# Shaping a nanobody against a cold shock domain protein

A tryptophan sits on the strands of our target, a cold shock domain-containing protein from Streptomyces, surrounded by leucines and phenylalanines and bordered by loops bearing charged residues. The binder is a 118-residue nanobody. Every structure and outcome here comes from computation, with no affinity measured in the lab.

Target: MPNTRTTSGTVLWRSPRGEFGLITPDGDGQPDLFVHRCDMATEPGAGQPAEGDAVVYELCDSARGPWARNVRKRD

Starting nanobody: QVQLQESGGGLVQPGGSLRLSCIASGRTSSLEVMGWFRQVPGKERTFVSGIYLSDDDTYYVNSVKGRFTISRDRAKNTVYLQMNSLKPEDTAVYYCAALDGYYNRAYWGQGTQVTVSS

Structure prediction before any mutation:
């Protein structure tokens, strides 16, 4: 898929209601990504990624710019 | 794109107050959250307070609850952070953030310094 790649980052923030998060991508100069709950994976027994977690995700190109999907804990 | 301009930082004594302002301009119609993060040199930015633009619901990190109040002026596209009972641990650069649900990205201001010391 030329418009999708797996990459990594860190969860900077999760909203208190759980519907949003912010990811700081690994790598200099990349803009922080705003993600919705539906793009975060729920791990059995661990739940969704939390603030400070290292994550991997699929970065998809779109007409609206890159967006992160399937955000899940690394490790 | 969205531009953010913070103001209102400064030097105050412990127990003092400051009011930060953040004016948003540009393509603001798809913003979902505006708020404040802060950063101490050598550390990552941390969340302070936010406001959901859909319903004006507000929220705060526990360490500032009861001391800080976020609000906004819809007509001016401006968000305020009233900071009361300031403590030395509140010393940081405060960044305004605007979170865009259509473009899936965060926009940041350039920051305003808040220093709390005797």
């Amino acid at each position: 898929m030329p418009n999708t790649r797996t990459t990594s980052g860190t969860v900077l923030w999760r909203s208190p209601r759980g519907e949003f998060g912010l990811i700081t991508p690994d790598g200099d100069g990349q803009p922080d990504l705003f993600v919705h709950r539906c793009d975060m994976a729920t791990e059995p027994g661990a739940g969704q990624p939390a603030e400070g977690d290292a994550v991997v995700y699929e970065l998809c190109d779109s007409a609206r710019g890159p967006w992160a999907r399937n955000v899940r804990k690394r490790d | 794109q969205v531009q953010l301009q913070e103001s209102g930082g400064g030097l105050v004594q412990p127990g003092g107050s400051l009011r930060l302002s953040c004016i948003a301009s540009g393509r603001t119609s798809s913003l979902e959250v505006m708020g404040w993060f802060r950063q101490v040199p050598g550390k990552e930015r941390t969340f302070v307070s936010g406001i959901y633009l859909s319903d004006d619901d507000t929220y705060y990190v526990n360490s500032v609850k009861g001391r800080f109040t976020i609000s906004r002026d819809r007509a001016k596209n401006t968000v305020y952070l009233q900071m009361n009972s300031l403590k030395p641990e509140d010393t940081a650069v405060y960044y305004c953030a605007a979170l865009d649900g259509y473009y899936n990205r965060a926009y940041w201001g350039q920051g305003t310094q808040v220093t709390v010391s005797s």

Residues are numbered sequentially along each chain, without an antibody numbering scheme. At the start, the nanobody's framework and CDR3 cover the target's L12, W13 and L22, CDR1 meets its F20 and F34, and CDR2 reaches the loop carrying its R17. All substitutions are in the nanobody, and each candidate is compared with the parent sequence, the best design up to that point.

1. With D100V, would the nanobody hold the target more firmly? No, the prediction is less firmly. In CDR3, aspartate and valine both only graze the target's F34, so the contacts do not explain the loss. Aspartate may help shape the loop.

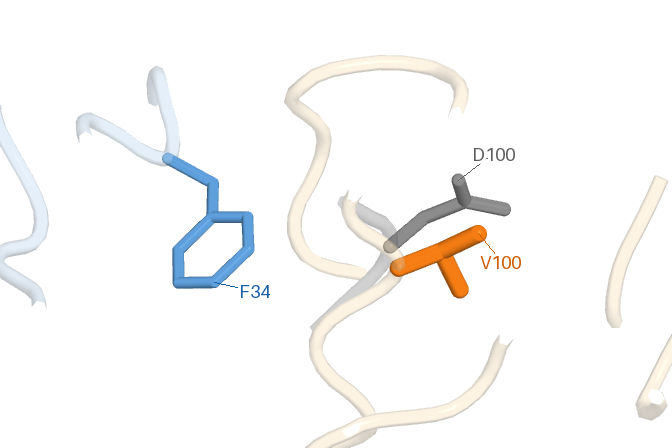
D100V beside the target's F34, with the old side chain gray, the new one orange and target residues blue. These views use one predicted model apiece and draw its polar contacts as dashes; only those that persist from model to model count as bonds in the text.

2. How does R105H affect the favorability of binding? It is predicted to be about unchanged. This CDR3 arginine brushes the target's P31, D32 and F34, while histidine brushes only F34, and the nanobody's A106 shifts its packing from the target's L22 to D32. Such light contacts seem to leave room for a smaller side chain. The parent sequence stays.

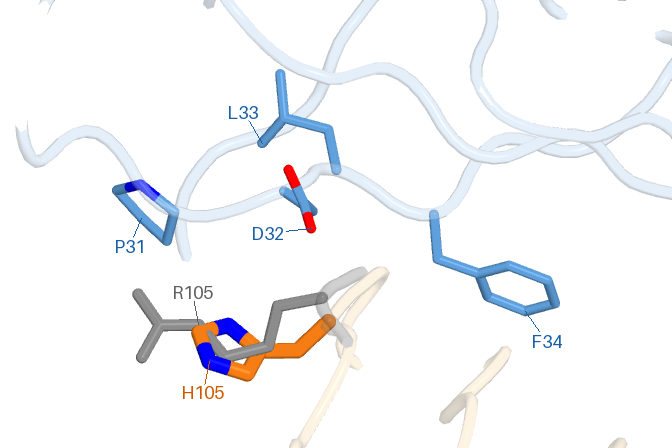
R105H with the target's P31, D32, L33 and F34.

3. Does the candidate with L31V, S54A and D57E hold on more tightly? Yes, according to the model, and it becomes the parent sequence. Neither position 31 in CDR1 nor 54 in CDR2 touches the target steadily, before or after. Glutamate at 57 keeps aspartate's salt bridge to the target's R17, while the nanobody's Y59 loses its packing against the target's W13. Nothing here accounts for the gain or singles out one substitution.

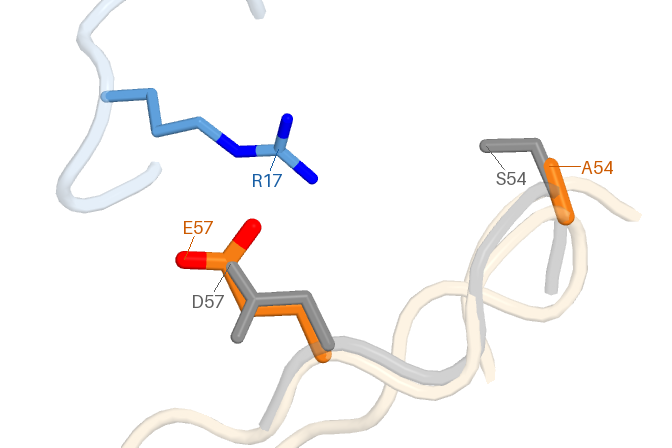
D57E and S54A with the target's R17.

4. What happens to binding with the reversal E57D? It likely stays put, and the parent sequence keeps E57. Either acid pairs with the target's R17, so side-chain length appears to matter little. This suggests that the previous gain owes more to L31V, S54A or both.

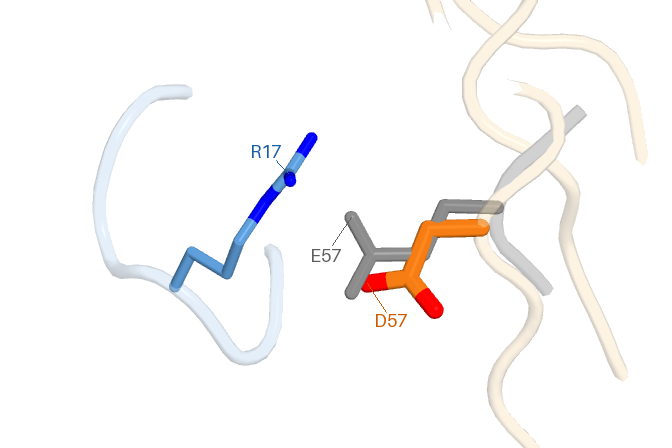
E57D with the target's R17.

5. Would R105W give a firmer hold? No, the predicted hold is far weaker. The parent's arginine rests against the target's P31, but with tryptophan the model finds no reliable binding arrangement. A rigid double ring may be too bulky for this edge of the site.

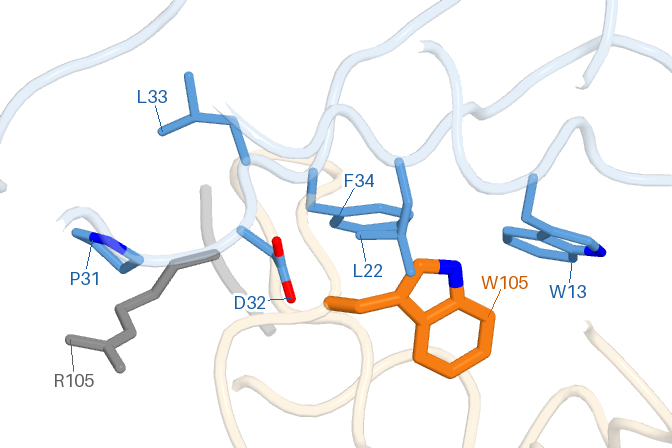
R105W overlaid on the parent's pose, with the target's W13, L22, P31, D32, L33 and F34.

6. How does Y102R change the favorability of binding? The computed favorability goes down. The CDR3 tyrosine lies against the target's R64, a common pairing of aromatic ring and arginine. Its replacement still reaches R64 but brings one positive charge close to another, and repulsion is the likely cost.

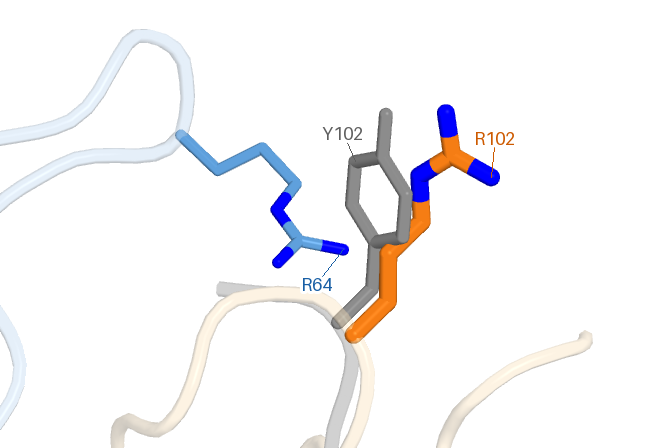
Y102R with the target's R64.

7. Does combining E57D, Y59K and G101Y tighten the grip? Seemingly not; the modelled grip loosens greatly. D57 keeps the salt bridge to the target's R17. Lysine at 59 in CDR2 still touches the target's P16 but lacks tyrosine's hydrogen bond to R17. In CDR3, glycine barely reaches the target's F34, whereas tyrosine contacts F20, F34 and H36. Since E57D alone makes little difference, suspicion falls on the other two.

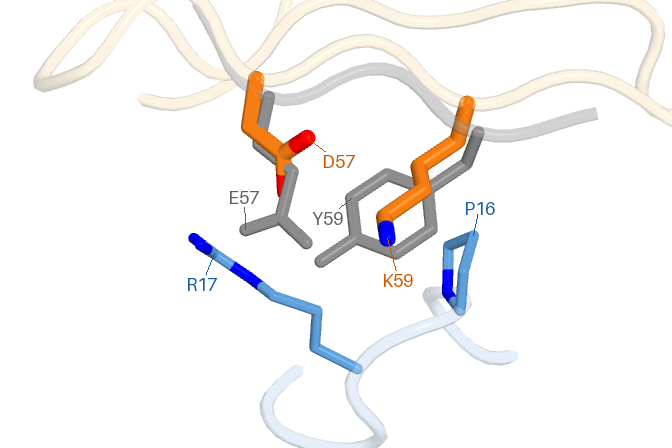
Y59K and E57D with the target's P16 and R17.

8. What happens to binding with G101F alone? It is expected to go down. The new ring settles against the target's F20 and F34, but the nanobody's E32 loses F34, and its V33 and Y52 lose F20. Its Y52 now meets the target's P16 and the R17 backbone, and its E44 touches the target's T10. The ring appears to displace useful packing, which may also be a problem for tyrosine here.

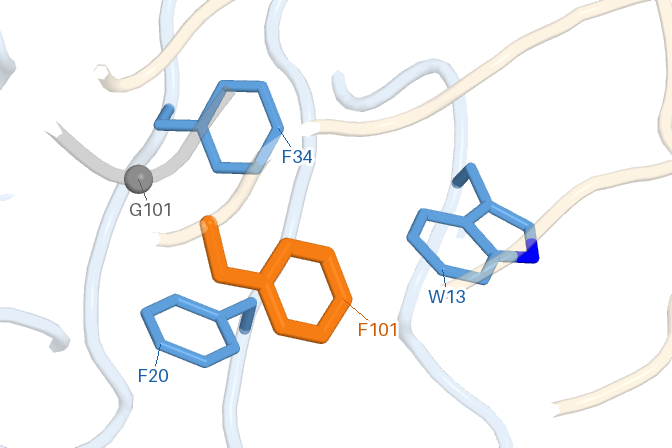
G101F with the target's W13, F20 and F34.

9. Would the nanobody be anchored more firmly with L99N? No, far less firmly in the prediction, which offers no dependable structure for the complex. This CDR3 leucine nestles among the target's W13, L22 and F34. Asparagine is similar in size but polar, and this hydrophobic patch probably cannot repay it for shedding water.

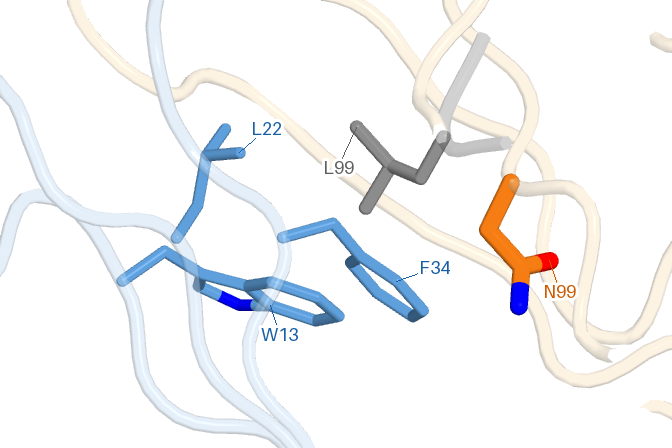
L99N with the target's W13, L22 and F34.

10. How do Y59R, D100P and Y102F together affect the favorability of binding? It falls sharply in the model, and the nanobody's placement becomes uncertain. In the parent, Y59 engages the target's P16 and R17, D100 skims F34, and Y102 leans on R64. The candidate adds positive charge near R17, constrains the CDR3 backbone and removes a hydroxyl, and these effects cannot be separated.

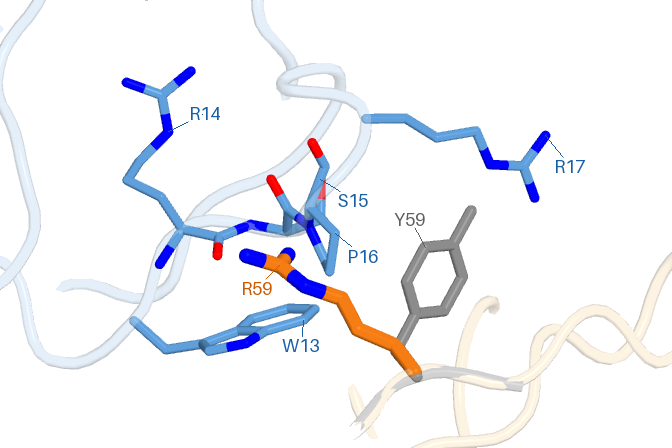
Y59R overlaid on the parent's pose, with the target's W13, R14, S15, P16 and R17.

11. Does the D100R candidate hold on more tightly? Seemingly not; its predicted grip is much looser. Position 100 still only grazes the target's F34. The nanobody's R45 gains a salt bridge to the target's D32, but its E32, R105 and A106 lose their packing on the target's F34, P31 and L22, respectively. With valine also unfavorable, aspartate plausibly helps position the surrounding residues.

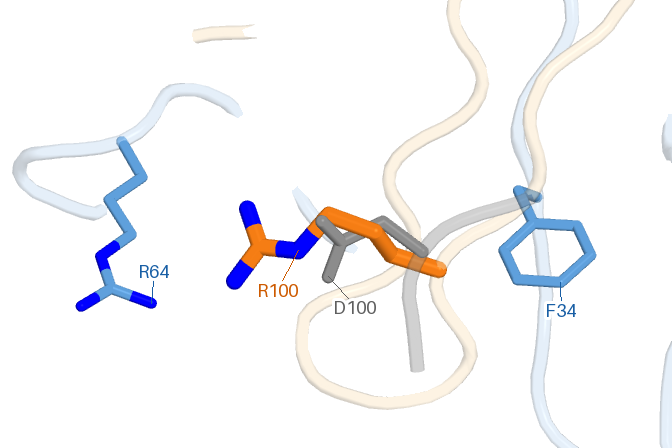
D100R with the target's F34 and R64, the parent nanobody overlaid on the new pose.

12. What happens to binding in the M34V candidate? It likely goes up, and this becomes the parent sequence. Neither side chain at this CDR1 position makes steady contact with the target, so the interface offers no direct explanation. Valine may alter the nanobody's internal packing beneath the loops.

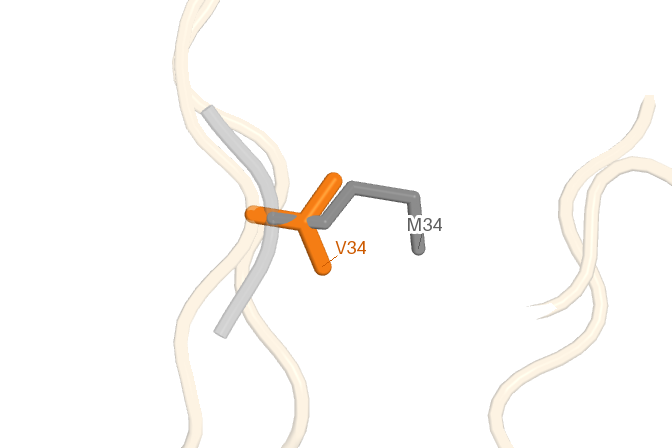
M34V, with no target residue close enough to be drawn.

13. Would Y52L, Y59R and R105K together make for a firmer hold? No, the computed hold is much weaker. Position 52 in CDR2 trades the target's F20 for P16. Arginine at 59 keeps P16 and adds a hydrogen bond to the target's R14 backbone and a salt bridge to its E51. Lysine at 105 gives up the target's P31 and only brushes D32 and F34. The new polar contacts may not offset the lost packing, though no single substitution can be blamed.

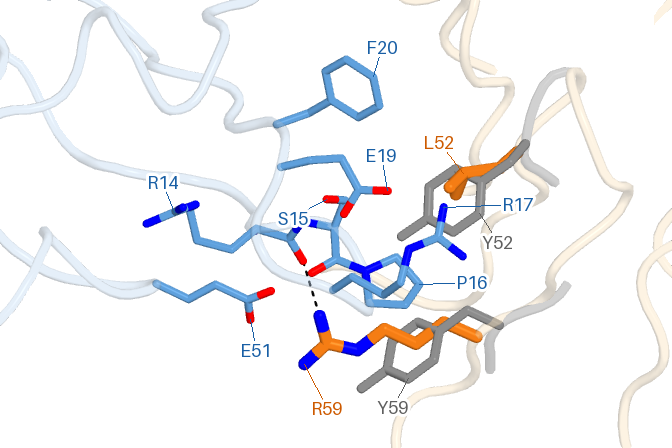
Y59R and Y52L with the target's R14, S15, P16, R17, E19, F20 and E51.

14. How does R105Y affect the favorability of binding? It is predicted to drop steeply. Tyrosine keeps arginine's contact with the target's P31 and adds P66, while the neighboring nanobody residue N104 loses the target's W67. Taken with tryptophan and histidine, this suggests that large rings disturb this part of CDR3 while a smaller one can fit.

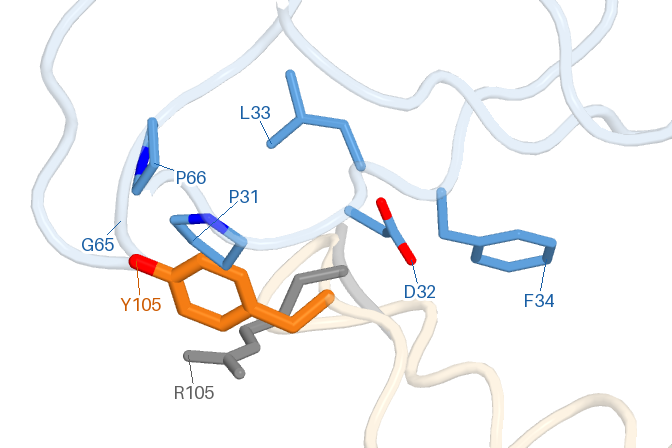
R105Y with the target's P31, D32, L33, F34, G65 and P66.

15. Does the candidate carrying Y59S, L99Y and R105M grip more tightly? Seemingly not; predicted binding is far weaker, with no trustworthy pose. The replaced residues contact the target's P16 (Y59), its W13, L22 and F34 (L99), and its P31 (R105). Tyrosine could crowd the space that leucine fills, but the other two substitutions may contribute as well.

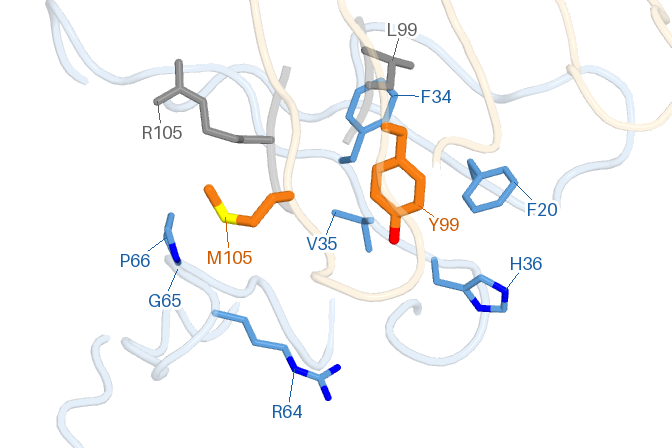
L99Y and R105M with the target's F20, F34, V35, H36, R64, G65 and P66.

16. What happens to binding with Y52V? It likely goes up by a large margin, giving a new parent sequence. Valine keeps tyrosine's contact with the target's F20, and the nanobody's Y59 regains the target's W13. A compact side chain may let CDR2 settle more snugly. Leucine here loses F20, albeit alongside other substitutions, so simply shrinking the residue may not be enough.

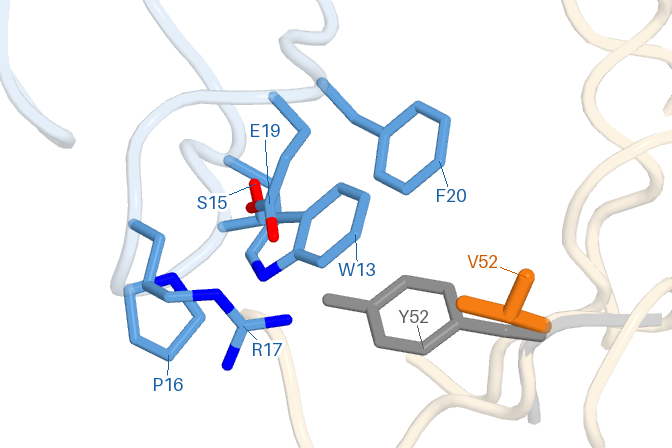
Y52V with the target's W13, S15, P16, R17, E19 and F20.

The best design overall carries L31V, M34V, Y52V, S54A and D57E. It has a confidently modelled interface and is predicted to bind far better than the starting nanobody.

Final nanobody: QVQLQESGGGLVQPGGSLRLSCIASGRTSSVEVVGWFRQVPGKERTFVSGIVLADDETYYVNSVKGRFTISRDRAKNTVYLQMNSLKPEDTAVYYCAALDGYYNRAYWGQGTQVTVSS

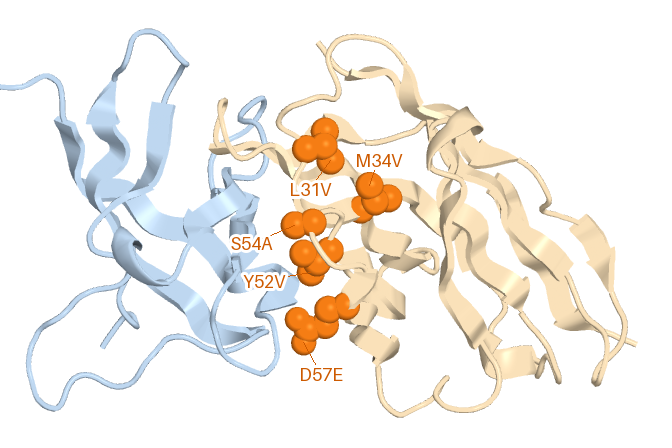
The final complex, with the target pale blue, the nanobody pale orange and side chains that differ from the start as orange spheres.

## What this target wants from a binder

The predictions favor close hydrophobic packing over the target's L12, W13, F20, L22 and F34. Leucine at nanobody position 99 sits at the center, with V33 and the framework aromatics F37, F47 and W108 around it. The backbones of the nanobody's N104 and A106 hydrogen-bond to those of the target's F34 and D32. These supporting contacts appear in the model but are not tested by substitution.

At the edges, the predictions favor a compact valine at 52 against the target's F20 and tyrosine at 102 against its R64. Either acid at 57 pairs with the target's R17. Tyrosine at 59 covers the target's W13, S15 and P16, although it is only ever replaced in combination. Positions with little or no contact matter too: the favored design keeps D100 and G101 and has V31, V34 and A54.

The predictions disfavor asparagine at 99, valine or arginine at 100, a positive charge at 102, and large rings at 101 or 105. Extra contacts alone are a poor guide here, since several candidates that add them disturb existing packing and are predicted to bind more weakly.